The target is a ribosomal protein/NADH dehydrogenase domain-containing protein from Malassezia.

Target sequence: MPSARELATVLEFLQTGAASRRLPGVKSLQFRVPKKFSDRRDWTLMRRELPRLVYANPALQVDVEHPNDEPPSMQVQFSNMPARTIVFGEKNASDIVRELMTMAQFTEKPASS

Starting minibinder: MIEEKLRALAIVAQYYLLKVEKLDSKEEINKFASEIRKDLGEFSKFPDVEITDKEDVKELAFNAYINLFKEWQEIRKELKEEEEKKQ

All structures and binding outcomes here are computational predictions, and none has been measured.

The binder's R7 grazes target Y55, and its Q73 hydrogen-bonds to the target backbone at P58 and L60. What do R7Y and Q73M do? They are predicted to weaken binding greatly, leaving no reliable bound structure. Methionine cannot reproduce glutamine's hydrogen bonds, though the bulky tyrosine could also be responsible.

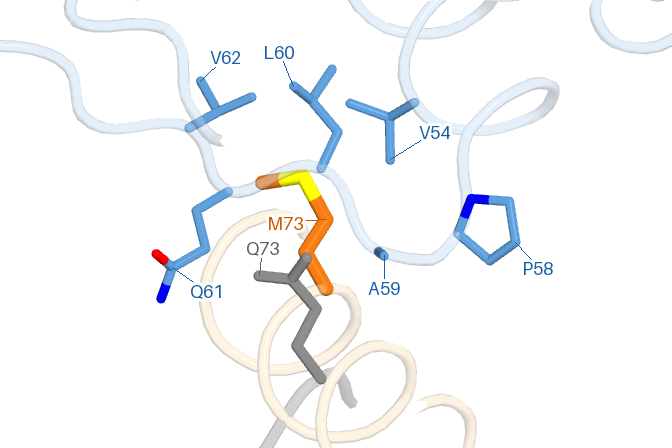
Binder Q73M near target P58 and L60, with the old side chain gray, the new one orange and target residues blue. The close-ups each come from a single predicted structure, whose polar contacts are dashed; the description keeps to bonds found in a majority of the models.

What about L17W and F69D, where binder L17 lies against target W43 and R47, and binder F69 against target V54 and V62? This design ranks far lower than the start and cannot be placed with confidence. Tryptophan may crowd its site, or aspartate may bring a charge too close to the valines.

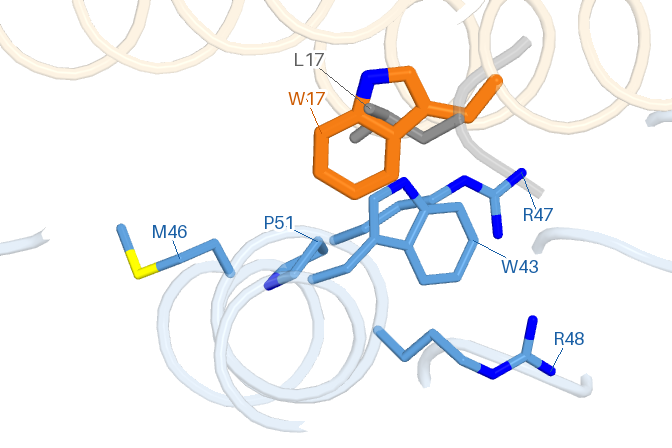
Binder L17W beside target W43 and R47.

In binder helix 3, K58 rests on target W43 and F69 covers those same valines. How do K58R and F69N fare? They are predicted to strengthen binding, and the design becomes the running best. Binder R58 keeps the W43 contact and adds a hydrogen bond to the target's F37 backbone, while N69 only brushes target V54. Binder I11 and E21 also gain packing against target Y55 and W43, respectively. Arginine's longer reach and extra hydrogen-bond donors plausibly help, although neither replacement is tested alone.

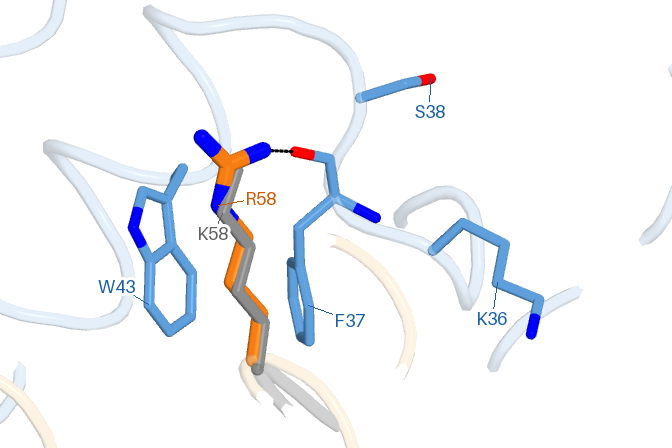
Binder K58R with target F37 and W43.

Binder I11, in helix 1, touches target V10, L11 and Y55, and binder W72 touches target P58. What follows from I11V and W72L? The design is expected to be a stronger binder and takes over as the running best. Binder V11 sits among target L7, V10 and L11, while L72 has no lasting contact. Binder L18 gains target R48, and Q73 gains target Q61. The smaller side chains may let the helices settle more comfortably.

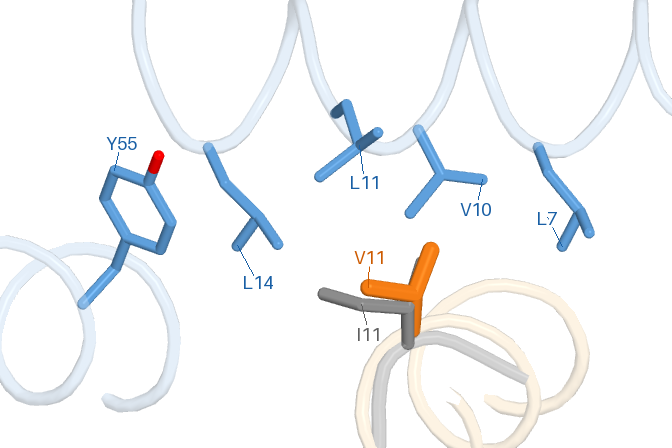
Binder I11V among target L7, V10, L11 and Y55.

Neither S34 in binder helix 2 nor D53 in a binder loop holds a target contact. Do S34K and D53S matter? They are predicted to be tolerated, with no real gain, and are not kept. Both new residues also stay clear of the target, which probably explains the indifference to charge.

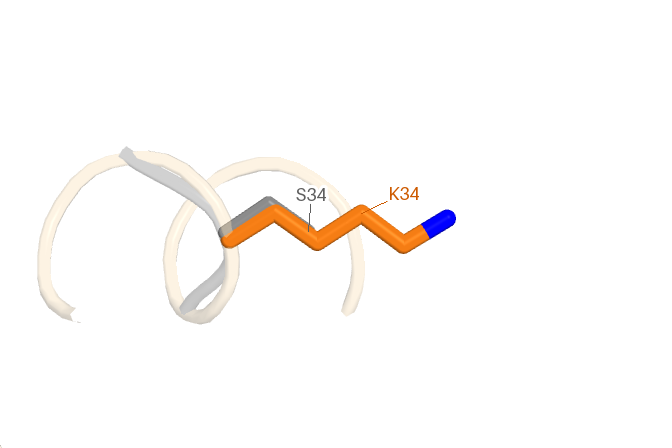
Binder S34K, with no target residue close enough to draw.

How does the binder respond to A8L, at a position without steady contact, and L17M, which replaces the leucine against target W43 and R47? It ranks lower than the running best. Binder L8 skims target L7, and M17 retains only R47. Binder V11 also loses target L7, and E21 loses target R47. Flexible methionine may fit less snugly than branched leucine, or the added bulk at position 8 may displace helix 1.

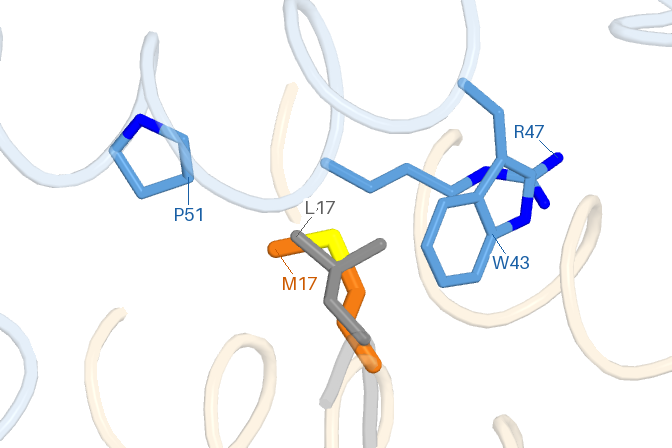
Binder L17M near target W43 and R47.

Binder Q14 touches target V10, L14 and P51 and hydrogen-bonds to the R47 backbone, while binder L18 meets target F13 and R48. What happens with Q14R and L18Y? A much weaker binder is expected, and no dependable complex emerges. Both replacements are larger, so they may overfill a closely fitted surface.

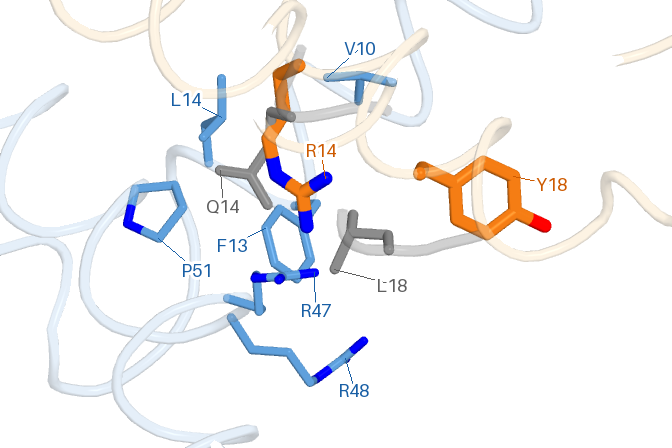
Binder Q14R and L18Y facing target V10, F13, L14, R47, R48 and P51.

Binder Q73 now lies against target Q61. What if Q73I accompanies S34K, away from the interface? Predicted binding is about unchanged, and the running best stands. Isoleucine keeps the Q61 contact, suggesting that position 73 needs no polar group in this design.

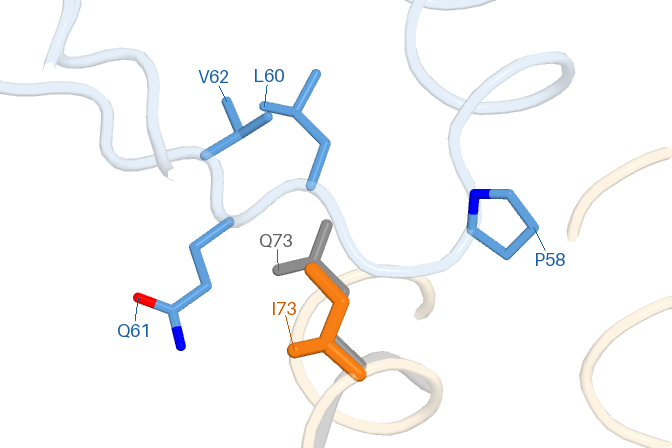
Binder Q73I beside target Q61.

Binder Y15 covers target P2, E6 and V10 and hydrogen-bonds to E6. Binder E21 touches target W43 and R47 and hydrogen-bonds to W43. Where do Y15N and E21L leave the design? It ranks far lower, with no trustworthy placement on the target. Asparagine is probably too short to stand in for the ring, and leucine's side chain cannot hydrogen-bond.

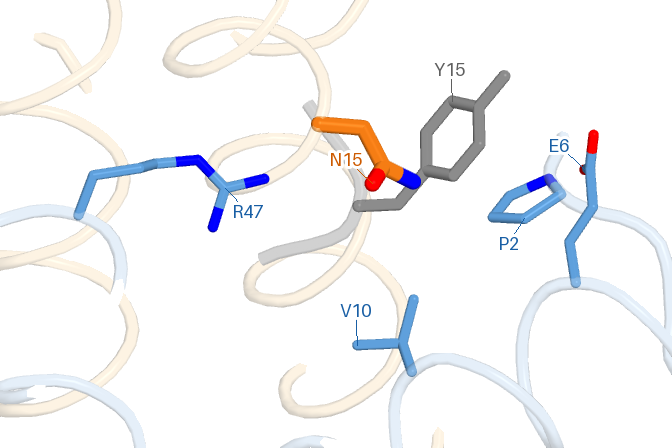
Binder Y15N with target P2, E6 and V10.

Binder E59 forms salt bridges with target K35 and K36. What comes of pairing E59T with E21F, which replaces the hydrogen-bond partner of target W43? The pair is predicted to be damaging. Binder F21 still touches target W43 and R47 but lacks the hydrogen bond, and T59 trades the salt bridges for a bond to the target's K35 backbone. Contacts with target M1, R48 and Q61 are lost elsewhere. The new interactions apparently do not repay those losses.

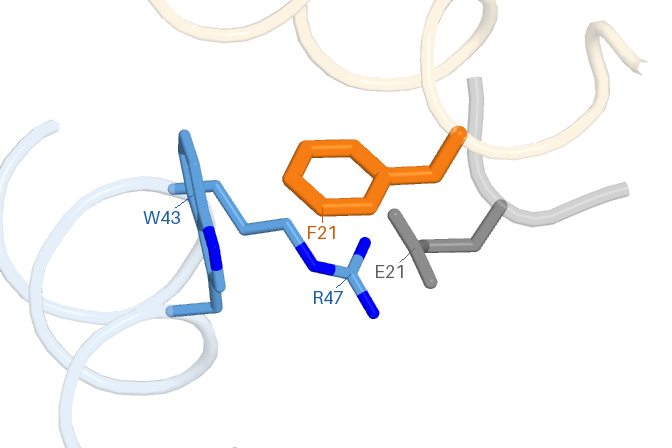
Binder E21F against target W43 and R47.

Suppose V11R alters the binder's contact with target L7, V10 and L11, and E59Y its contact with target K35 and K36. What then? Binding is predicted to weaken. Binder R11 loses L7, while Y59 touches target K35 and H66 without salt bridges. Nearby, binder Q14 loses target V10, P51 and its backbone hydrogen bond. A long, charged residue on this hydrophobic patch may disturb its neighbor, compounding the loss at position 59.

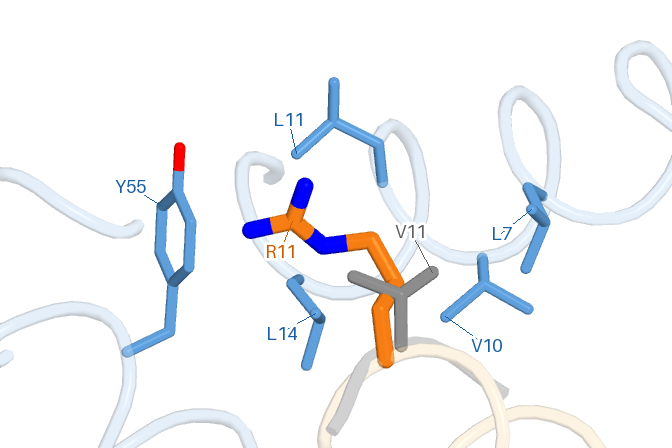
Binder V11R near target L7, V10 and L11.

Binder F62 nestles among target F37, W43, M46, L50 and V64. How does F62L do alongside E59S, at the position that pairs with the target lysines? This design is expected to be a weaker binder. Leucine reaches only target F37 and M46, and serine scarcely meets target K35. An underfilled pocket and missing salt bridges are both likely costs.

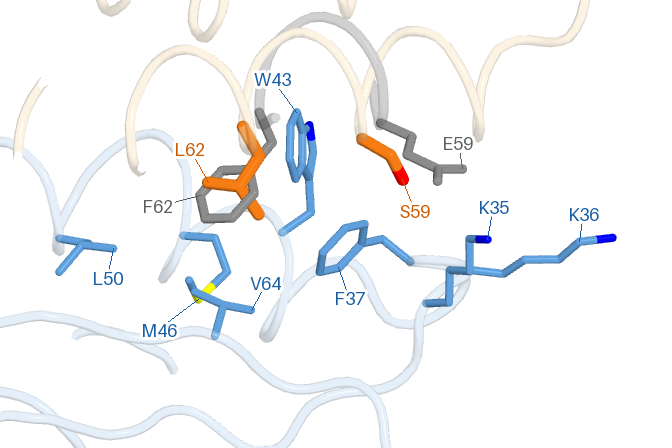
Binder F62L and E59S with target K35, K36, F37, W43, M46, L50 and V64.

Binder R58 bonds to the target's F37 backbone and leans on W43, whereas binder loop residue K45 has no steady partner. What is the effect of K45D and R58Q? The design ranks lower. Binder D45 stays out of contact, and Q58 touches and hydrogen-bonds to target W43 but gives up F37. That backbone bond seems to be the more valuable one.

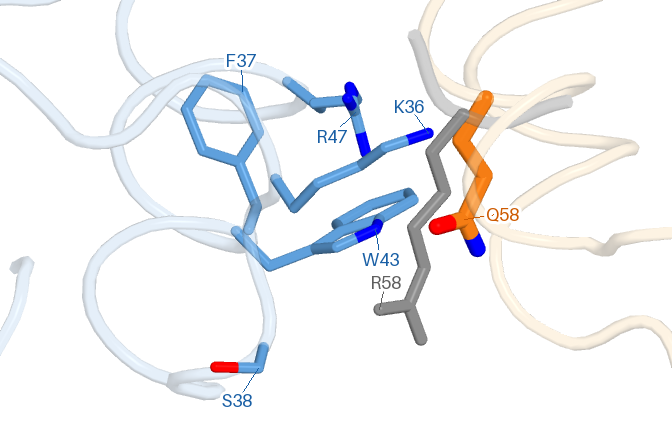
Binder R58Q near target F37 and W43.

In binder helix 3, E55 touches target K36 and hydrogen-bonds to S38, and D56 forms a salt bridge with that lysine. What do E55Q and D56S change? They are predicted to be tolerated but are not carried forward. Binder Q55 still touches K36, S56 loses contact, and even E59 loses its bridge to K36. These charge pairs may be worth little, perhaps because water competes for them.

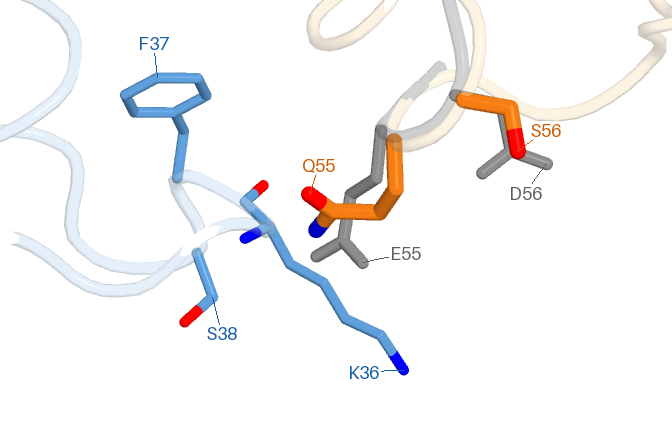
Binder E55Q and D56S beside target K36 and S38.

Binder K19 lightly contacts target E6, and binder E21 engages target W43 and R47. How do K19Y and E21S compare with the running best? They are predicted to be very damaging. Tyrosine only grazes target T9, and serine leaves W43 and hardly reaches R47. Binder V12 gains target L7, but Q14 loses target L14 and E59 its bridge to target K36. Serine's short reach is a likely cause, though tyrosine may contribute.

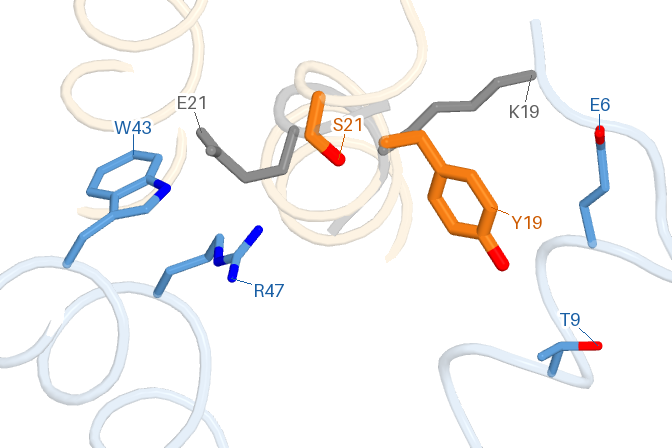
Binder E21S and K19Y with target E6, T9, W43 and R47.

What if R58Q, at the contact with target F37 and W43, comes with R37K, at a binder helix 2 position without steady contact? A weaker binder is again expected. Binder K37 finds no partner, and Q58 merely rests on W43. Binder E21 gains a salt bridge to target R47, but packing is lost elsewhere at target L7, W43 and R48. Both R58Q designs lose the F37 backbone bond, which points to a real role for arginine.

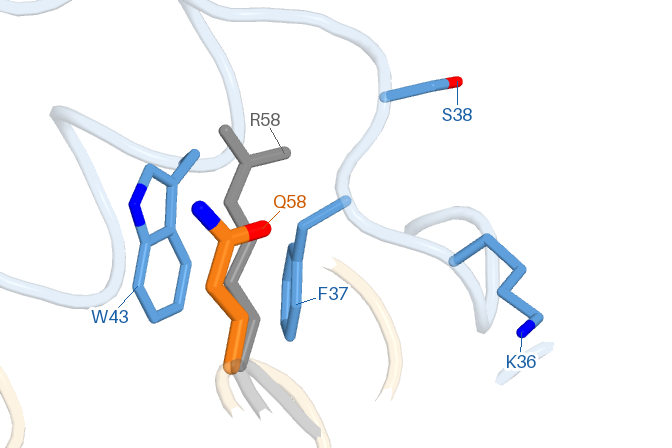
Binder R58Q with target K36, F37, S38 and W43.

Binder E55 borders target K36 and S38, and F62 fills the hydrophobic pocket around target M46. How do E55I and F62T perform? They are predicted to weaken binding sharply. Isoleucine keeps K36, but threonine touches only target F37, and binder L18 loses target R48. Since position 55 has already tolerated losing its charge, the emptied pocket is the likelier cause.

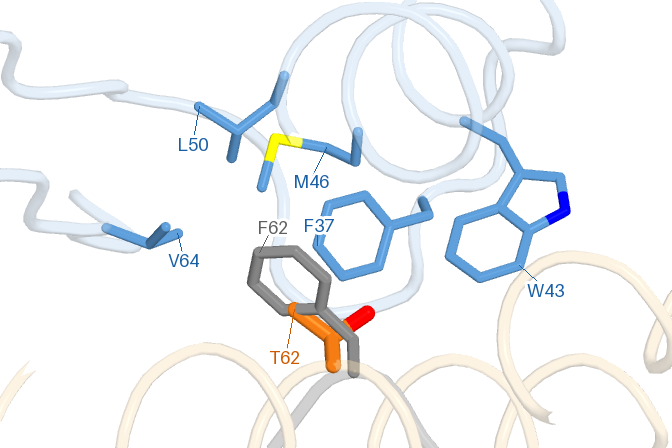
Binder F62T among target F37, W43, M46, L50 and V64.

Binder D56 pairs with target K36, and binder N69 just reaches target V54. What results from D56Y and N69G? The design ranks far lower, and its bound position is uncertain. The old contacts do not explain this, since the design with D56S also gives up that salt bridge. Glycine may destabilize helix 3, or tyrosine may be too bulky.

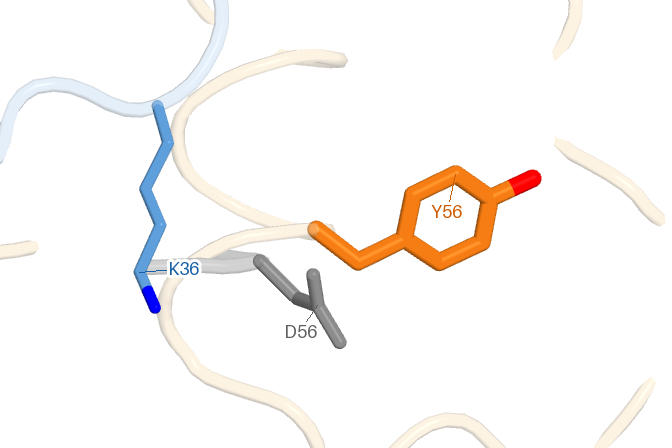
Binder D56Y next to target K36.

Binder K70 forms a salt bridge with target D63. What does K70H do together with F62S, in the pocket around target M46? A far weaker binder is expected. Serine only skims target R47, and histidine makes slight contact with target V62 and D63. New contacts appear at target F13, R47 and Y55, while others vanish, including binder E21's hydrogen bond to target W43. Removing the aromatic anchor and the salt bridge probably lets the binder shift.

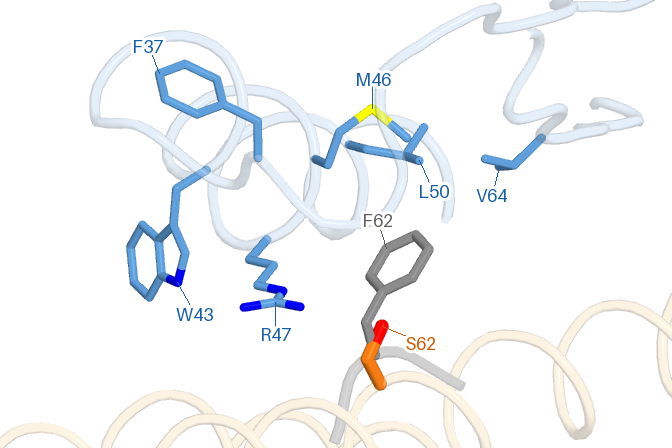
Binder F62S with target F37, W43, M46, R47, L50 and V64.

The highest-ranking design overall carries I11V, K58R, F69N and W72L: MIEEKLRALAVVAQYYLLKVEKLDSKEEINKFASEIRKDLGEFSKFPDVEITDKEDVRELAFNAYINLNKELQEIRKELKEEEEKKQ

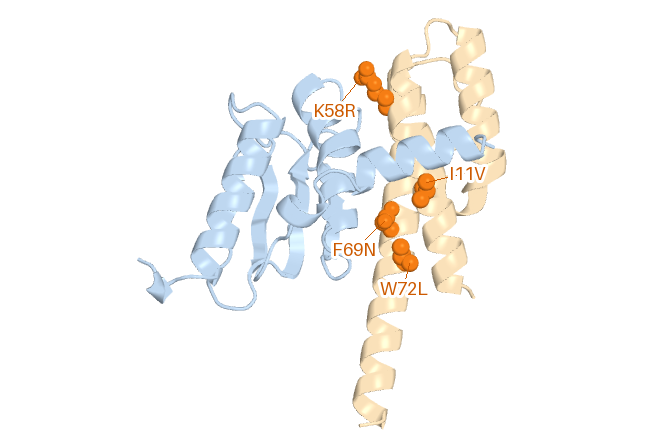
The final complex, with the target pale blue, the binder pale orange and side chains that differ from the start as orange spheres.

The predictions favor an interface carried by binder helices 1 and 3, though paired replacements make each position's role an inference. On helix 1, they favor a compact hydrophobic residue at 11 for target L7, V10 and L11, with leucines at 17 and 18. They also favor Q14, Y15 and E21, which combine packing with hydrogen bonds to the target's R47 backbone, E6 and W43, respectively. On helix 3, they favor arginine at 58 to reach the target's F37 backbone, glutamate at 59 for target K35, and phenylalanine at 62 to fill the hydrophobic pocket.

Binder positions 34, 53, 55, 56 and 73 accept some replacements, and 69 and 72 need not be aromatic. The predictions argue against shrinking binder F62, removing the acids at 21 or 59, putting bulkier residues on the contact face of helix 1, and possibly placing glycine within helix 3.